Q: A histidine sits on a helix of this target, a BolA family transcriptional regulator from unclassified Leptospira, between a pair of leucines and a nearby strand. How does a 94-residue minibinder meet that surface?

Target sequence: MRTTRIKNLLTDNFSPSKMEIIDFTNEHRGHSGQDGSDETHIRLHIGGEVFEDLTLLESHRRIQDCLKAEFASGLHALEIHILK

Starting binder: MSEAEELIFVLAELAADFFLHSKSEEMETKFVLEEEEFKKLSEEDLYEIAQKVIEKIKKKYPKEYKKIIVELEAYYEGGEPFASIRIRKRRKNQ

This is the structural model for those sequences.
């Protein structure tokens, strides 16, 4: 599952103290025939001490770099909330 | 450039670079802005940033840059201010 891969990638790279990964593909399109199997639309909430030492720009850049393989394999949309 | 403009520019360039190395037809990244930074943005600012992103991509990928469309938006959703970066393939009838 994409959410499991994202969870593992972000845990390994950021050791977050707070994280929630939500698949919202059904809210966006094809919800009558779509059961979320593709997980193409992901909402991420993430927080941790690592972000305190990074600029907002570096935090976002690192998150996107961390997930670039998921974009290559069918992640269409990523919504990012960096928590205090 | 404001902090929000720089953030949007750098992340849009990164997204476009990733997109050009993928087989996807479209890609979006969306993130929360600080309220004060959001208020500094206009549609004209976003248009200019999108043009600068395309110019930067043109330098790296002089043949491929015409194949993509960069769309930048800023808006409230659920009481939070967002920036949205969408990259998609230019189609023959576009």
């Amino acid at each position: 599952m994409r959410t499991t891969r994202i969870k593992n990638l972000l845990t390994d790279n950021f050791s977050p103290s707070k994280m929630e990964i939500i698949d919202f593909t059904n809210e966006h399109r094809g919800h009558s025939g779509q059961d979320g199997s593709d997980e193409t639309h992901i909402r991420l909430h993430i927080g941790g001490e690592v972000f305190e030492d990074l600029t907002l720009l570096e935090s976002h850049r690192r998150i996107q770099d961390c997930l670039k393989a998921e974009f290559a394999s069918g992640l269409h949309a990523l919504e990012i909330h960096i928590l205090k | 450039m404001s902090e929000a403009e720089e953030l949007i520019f750098v992340l849009a360039e990164l997204a476009a670079d990733f997109f050009l190395h993928s087989k996807s037809e479209e890609m979006e990244t969306k993130f929360v802005l600080e309220e004060e930074e959001f208020k500094k943005l206009s549609e004209e600012d976003l248009y200019e940033i999108a043009q600068k992103v395309i110019e930067k991509i043109k330098k790296k990928y002089p043949k491929e840059y015409k194949k993509i469309i960069v769309e930048l938006e800023a808006y409230y959703e659920g009481g939070e201010p967002f920036a949205s970066i969408r990259i998609r393939k230019r189609r023959k009838n576009q």

A: That histidine, His60, touches binder Leu7 and Leu11 from the first helix and Phe31 from the first strand. The same binder strand pairs with the target's backbone at His76, Leu78 and Ile80. Every structure and binding outcome here is computed, not measured.

Q: What happens to binding when the binder carries F18W/M27W?

A: It is predicted to deteriorate. On the binder's helix, Phe18 lies against target Gln64, Asp65 and Lys68, whereas Trp18 moves to Phe71 and Ala72. Binder strand position 27 keeps touching target Phe71, and binder Thr29 gains hydrogen bonds. Two bulky rings around one phenylalanine may fit awkwardly, but neither swap is isolated.

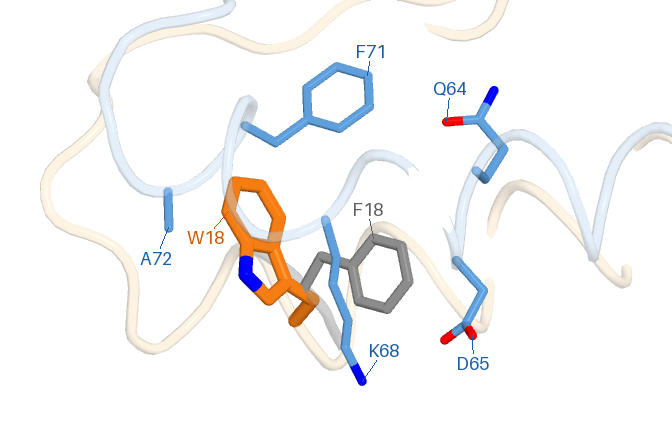
F18W, with the old side chain gray, the new one orange, and target Gln64, Asp65, Lys68, Phe71 and Ala72 blue. These views use one predicted model apiece and draw its polar contacts as dashes; a bond that most other predictions lack is treated as absent in the text.

Q: What does L7V/L14F do to binding?

A: Nothing notable; predicted binding holds steady, and the start remains the running best. The shorter binder Val7 keeps target Leu56 and Leu57 but loses His60. Farther along the binder's helix, Phe14 rests on target Gln64 and Asp65, which Leu14 only grazes. Gains and losses may cancel.

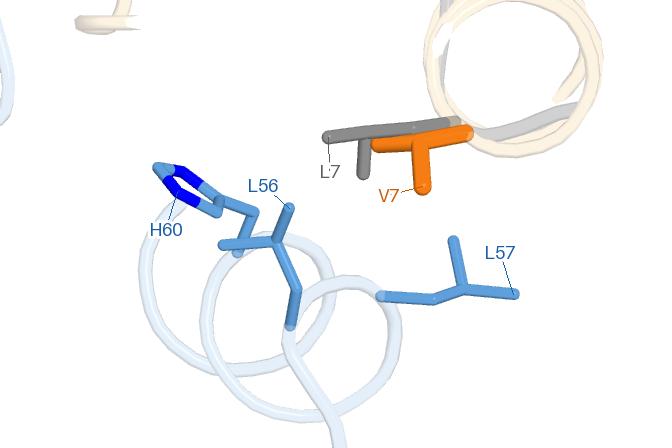
L7V beside target Leu56, Leu57 and His60.

Q: Which way does affinity move with L11F/E80S?

A: Sharply downward, in the prediction. Binder Leu11 sits against target His60, while Glu80, on the binder's third strand, hardly reaches target His81. The mutant cannot be placed reliably, so crowding by the new ring is only a guess.

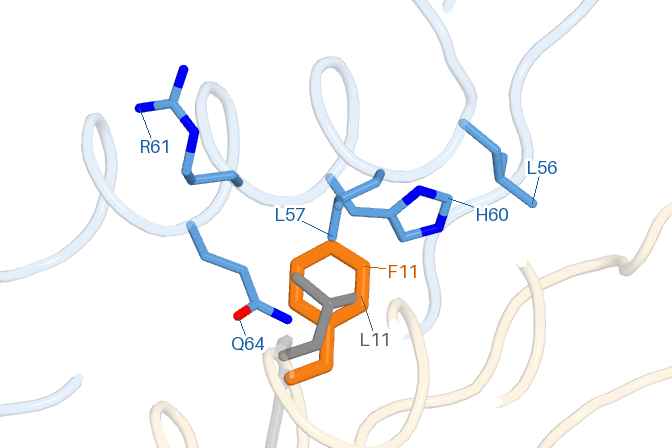
L11F with target Leu56, Leu57, His60, Arg61 and Gln64.

Q: Is the M27L/F31A mutant going to bind worse?

A: Yes, it is expected to be far worse. Both binder strand positions keep their partners, Leu27 on target Phe71 and Ala31 on target His60. A methyl group covers much less surface than a phenyl ring, which makes F31A a plausible cause, though the swaps come together.

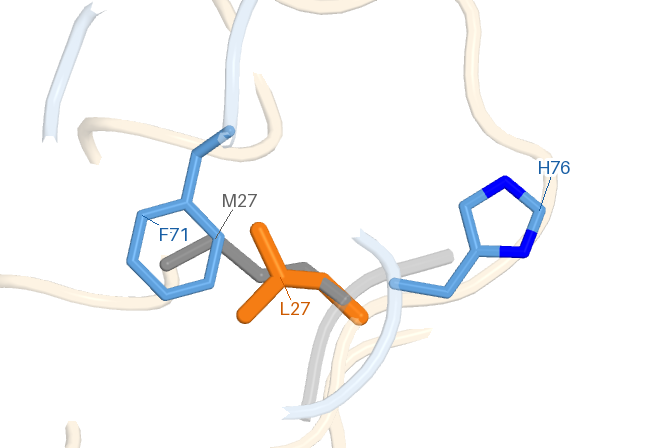
M27L near target Phe71 and His76.

Q: Where does L7Y/E26M belong: stronger binder, weaker binder, or no change?

A: A much weaker binder, as modelled. Binder Tyr7 holds target Leu56 and Leu57 but loses His60, and binder strand position 26 only brushes target His76 either way. Valine gives up the same histidine contact in a mutant that ties, so tyrosine's bulk or hydroxyl may matter more.

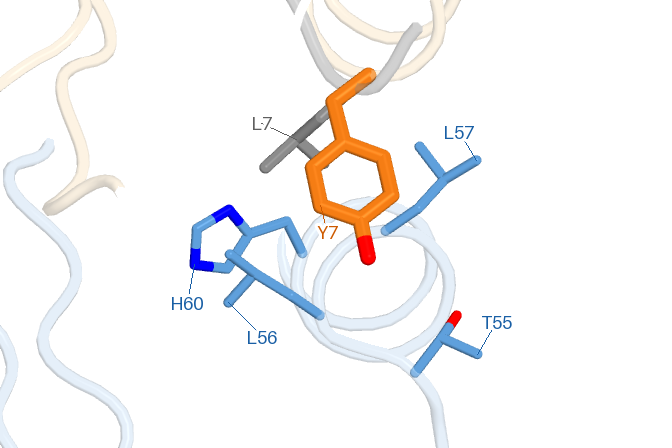
L7Y beside target Thr55, Leu56, Leu57 and His60.

Q: Can F18L/K30N out-bind the running best?

A: No, it is predicted to fall short. Binder Leu18 retains only target Lys68. On the binder's strand, Asn30 preserves the backbone hydrogen bonds to target Leu78 and Ile80 but, being neutral, loses lysine's salt bridge to target Glu79. Either loss could contribute.

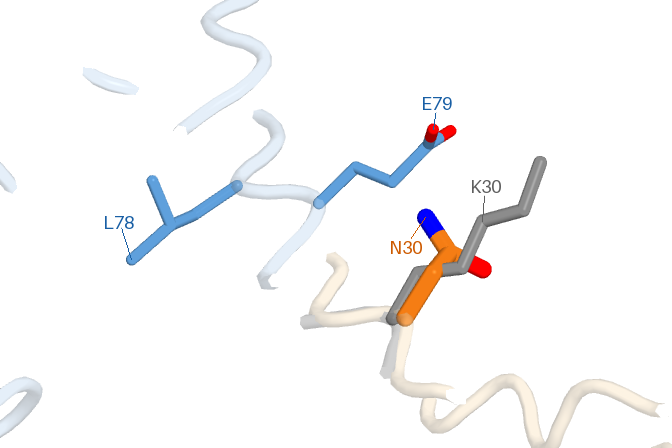
K30N with target Leu78 and Glu79.

Q: What becomes of binding with L7I/S24W?

A: It probably deteriorates badly. Binder Ile7 loses target His60. In a binder loop, Ser24 scarcely meets target Phe71, whereas Trp24 spreads over target Asp35, Ser73, Gly74 and His76 and hydrogen-bonds to the backbone of Phe71 and Ala72. The added contacts do not rescue the mutant, and which swap hurts is unclear.

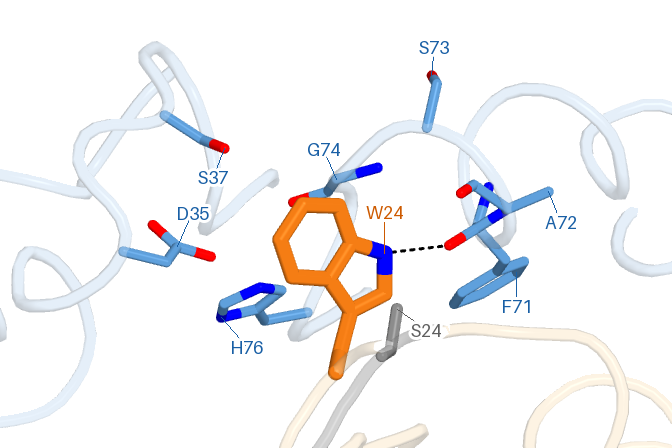
S24W among target Asp35, Phe71, Ala72, Ser73, Gly74 and His76.

Q: What does L7W alone do to binding?

A: It greatly weakens predicted binding. Binder Trp7 still touches target Leu56 and Leu57 but no longer His60. Here position 7 is responsible, and since the small valine is tolerated alongside L14F, the likely trouble is fitting a broad, rigid ring against these leucines.

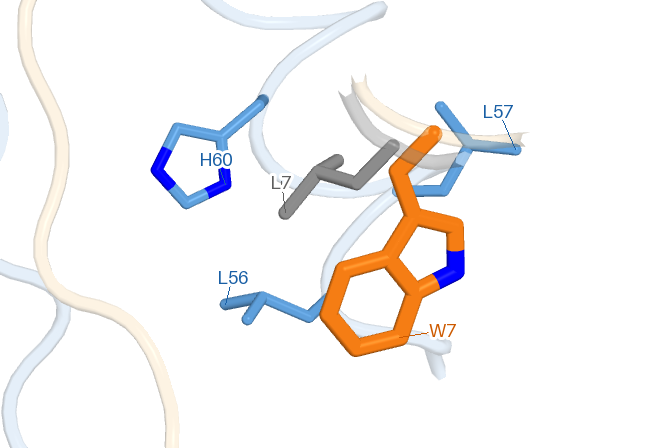
L7W beside target Leu56, Leu57 and His60.

Q: In which direction does E28D/F31Y take affinity?

A: Steeply downward, by the computation. On the binder's strand, Asp28 keeps the backbone bonds to target His76 and Leu78, while Tyr31 keeps target His60 and adds Ile80. The contacts do not explain the drop. Aspartate's poor fit to strands or the cost of burying a hydroxyl might.

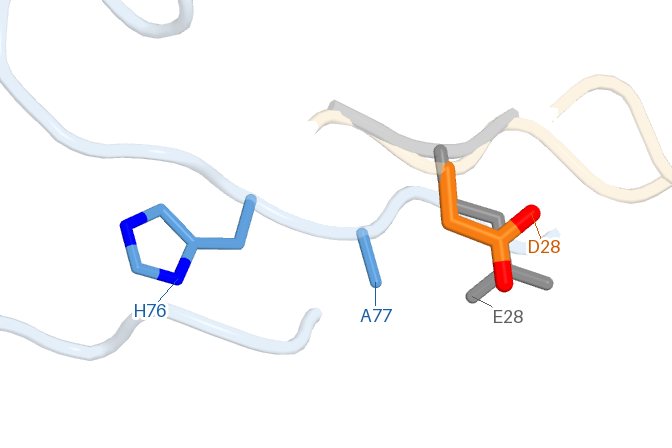
E28D next to target His76 and Ala77.

Q: Will the S24K/K30E mutant bind worse?

A: Yes, far worse in the prediction. Lys24 in the binder's loop gains a hydrogen bond to the backbone of target Leu75. Binder Glu30 keeps the strand pairing but puts a negative charge beside target Glu79, so repulsion plausibly replaces the salt bridge's attraction.

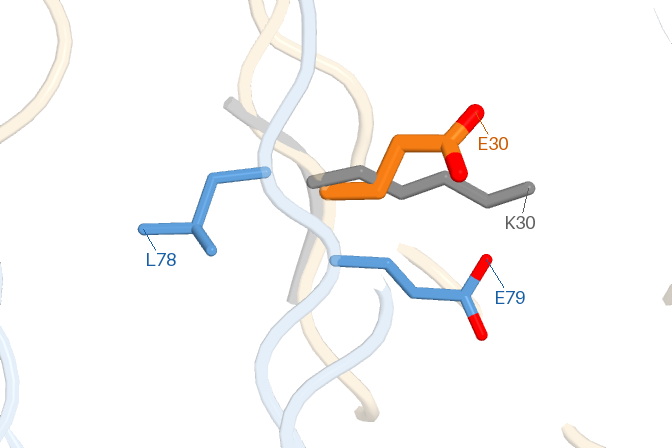
K30E with target Leu78 and Glu79.

Q: How would you sort E28T: stronger, weaker, or unchanged?

A: Stronger, as predicted, and it becomes the running best. Binder Thr28 makes the same backbone bonds to target His76 and Leu78 as glutamate and still lies against Ala77, so the contacts show no cause. Threonine's branched side chain favors strand geometry and may steady the pairing edge.

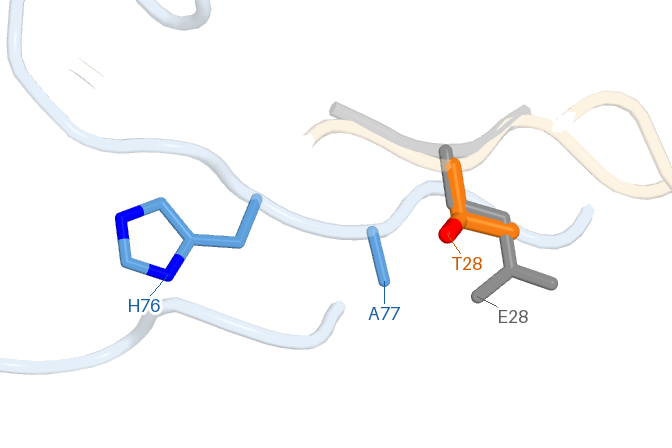
E28T next to target His76 and Ala77.

Q: With E28T carried forward, can L7F/F82L beat the running best?

A: No, its computed binding falls far short. Binder Phe7 retains target Leu56, Leu57 and His60. On the binder's third strand, Phe82 leans on target Glu79 and His81, while Leu82 finds no lasting partner. That loss, another ring at position 7, or both could be responsible.

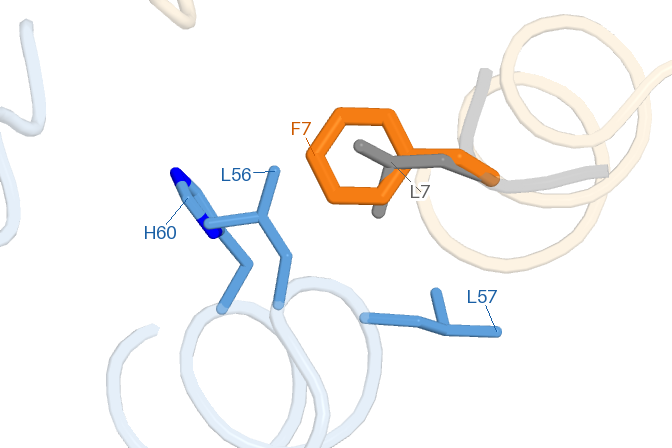
L7F beside target Leu56, Leu57 and His60.

Q: What happens to binding if the binder takes on E26P/K30I?

A: It is expected to deteriorate. Binder Pro26 stays marginal to target His76. Binder Ile30 keeps the backbone pairing but cannot form a salt bridge with target Glu79, and binder Phe18 slips off target Gln64. The missing charge may matter, and proline could also strain the strand.

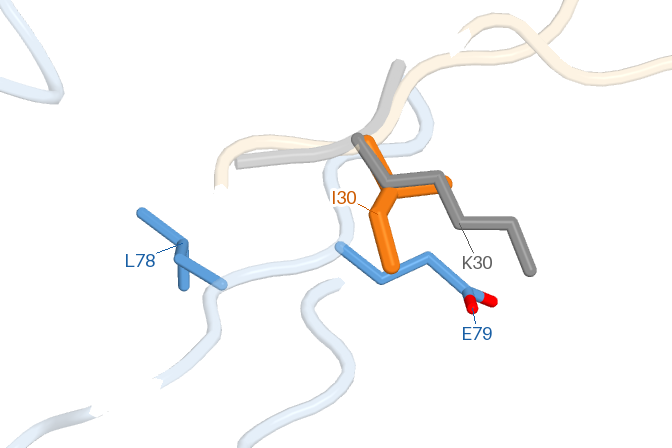
K30I with target Leu78 and Glu79.

Q: What effect does F31E have on binding?

A: It severely weakens modelled binding. The ring of binder Phe31 normally rests on target His60, and with glutamate there, no dependable bound arrangement emerges. This spot probably needs nonpolar cover and tolerates a buried charge poorly.

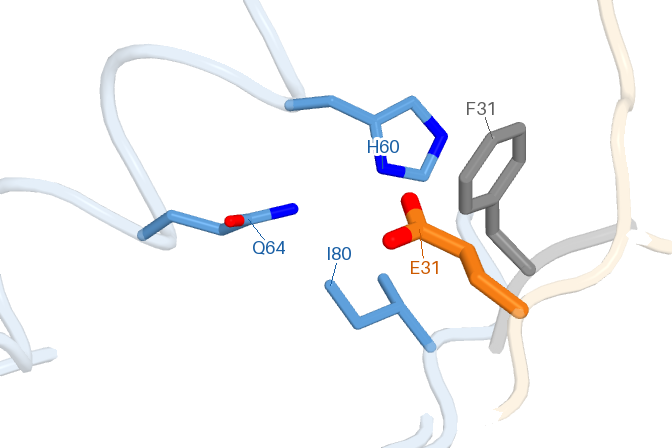
F31E laid onto the earlier design's pose, with target His60, Gln64 and Ile80.

Q: Where does affinity go with K30F?

A: Downward, according to the prediction. Binder Phe30 touches target Ala77 and Glu79 and keeps the backbone bonds, but the salt bridge goes. The binder also shifts, its Leu14 reaching target Leu57 and His60 as its Leu7 leaves Leu57. Like the other swaps at position 30, this suggests value in a positive charge near target Glu79.

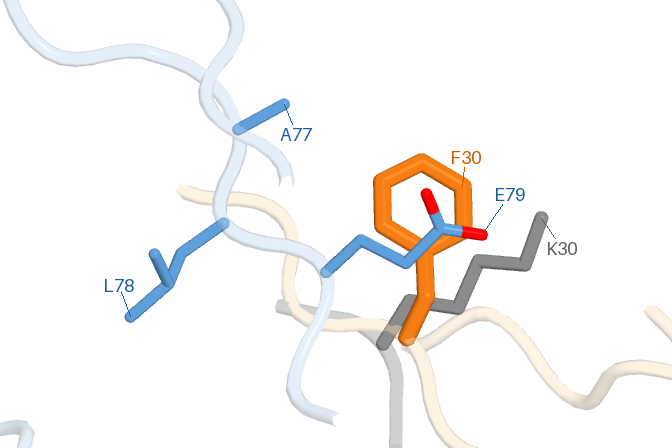
K30F with target Ala77, Leu78 and Glu79.

Q: Is M27L/F82K going to bind the target worse?

A: No, it is predicted to bind better, and both swaps join the running best. Binder Leu27 meets target Phe71 just as methionine does. Binder Lys82 trades aromatic packing on target Glu79 and His81 for a salt bridge to Glu79, which binder Lys30 gives up. The new lysine may be better placed, though neither swap can take sole credit. Leu27's presence here also points toward F31A as the problem in M27L/F31A.

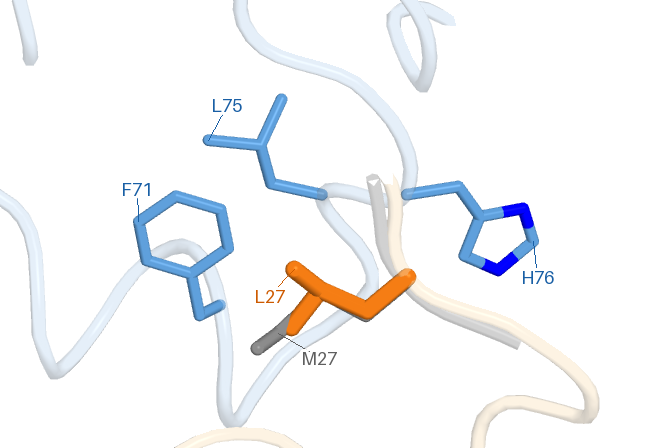
M27L near target Phe71, Leu75 and His76.

Q: Which bin fits F18S: stronger binder, weaker binder, or no change?

A: Weaker binder, as computed. In the running best, binder Phe18 spans target Gln64, Lys68 and Phe71. Ser18 reaches only Phe71, and binder Leu14 loses target Gln64 too. A small polar side chain seems unable to cover this stretch of helix.

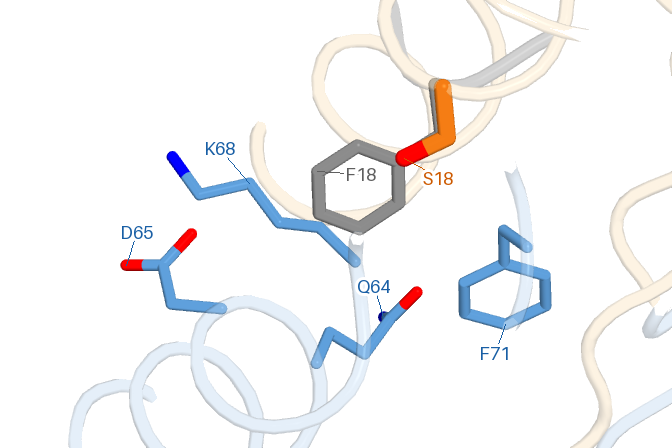
F18S with target Gln64, Asp65, Lys68 and Phe71.

Q: Can the E6H/S24K mutant out-bind the running best?

A: No, it is expected to fall far short. On the binder's helix, Glu6 lies against target Leu57, which His6 only skims. Binder Lys24 replaces serine's faint loop contacts with hydrogen bonds to the backbone of target Phe71 and Leu75. Lost cover on Leu57 or a poorly accommodated lysine might outweigh those bonds.

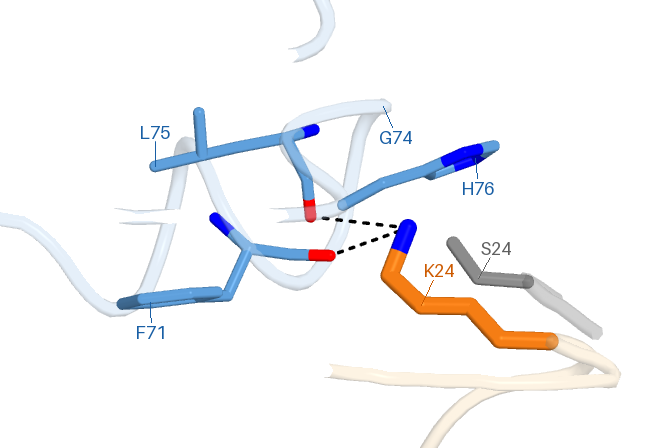
S24K near target Phe71, Gly74, Leu75 and His76.

Q: Which design comes out best overall?

A: The one carrying M27L/E28T/F82K. It is predicted to bind far better than the start, with a confidently modelled interface.

Final binder: MSEAEELIFVLAELAADFFLHSKSEELTTKFVLEEEEFKKLSEEDLYEIAQKVIEKIKKKYPKEYKKIIVELEAYYEGGEPKASIRIRKRRKNQ

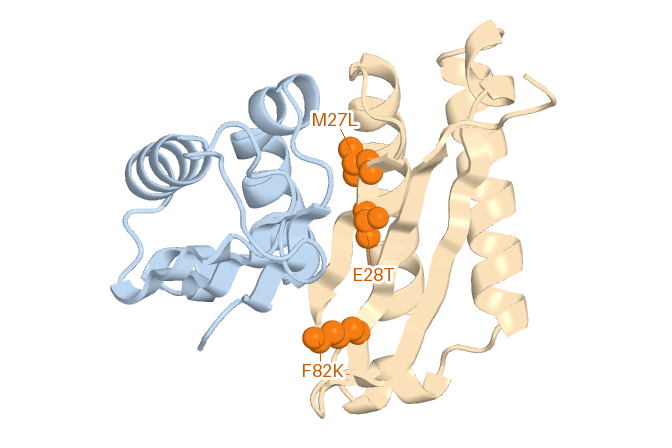
The whole final complex, target pale blue and binder pale orange, with side chains that differ from the start as orange spheres.

Q: So what does this target want from a binder?

A: The predictions favor a nonpolar helix face beside a paired strand. Binder Leu7, Val10, Leu11 and Phe31 cover the target patch of Leu56, Leu57 and His60, with a medium aliphatic side chain preferred at 7 and a plain aromatic ring at 31. Binder Leu14 and the large Phe18 extend the cover over target Gln64 and Lys68, and binder Leu27 meets target Phe71.

Binder positions 28 and 30 supply the backbone bonds to target His76, Leu78 and Ile80, with threonine favored at 28 and lysine at 30. Target Glu79 appears to want a positive partner, provided in the end by binder Lys82.

The predictions argue against tryptophan at binder position 7, serine at 18, negative charge at 31 and removing the lysine at 30. Less certainly, because those swaps come in pairs, they also disfavor other rings at 7 or 11, alanine or tyrosine at 31, and large residues at 24, even ones that add hydrogen bonds.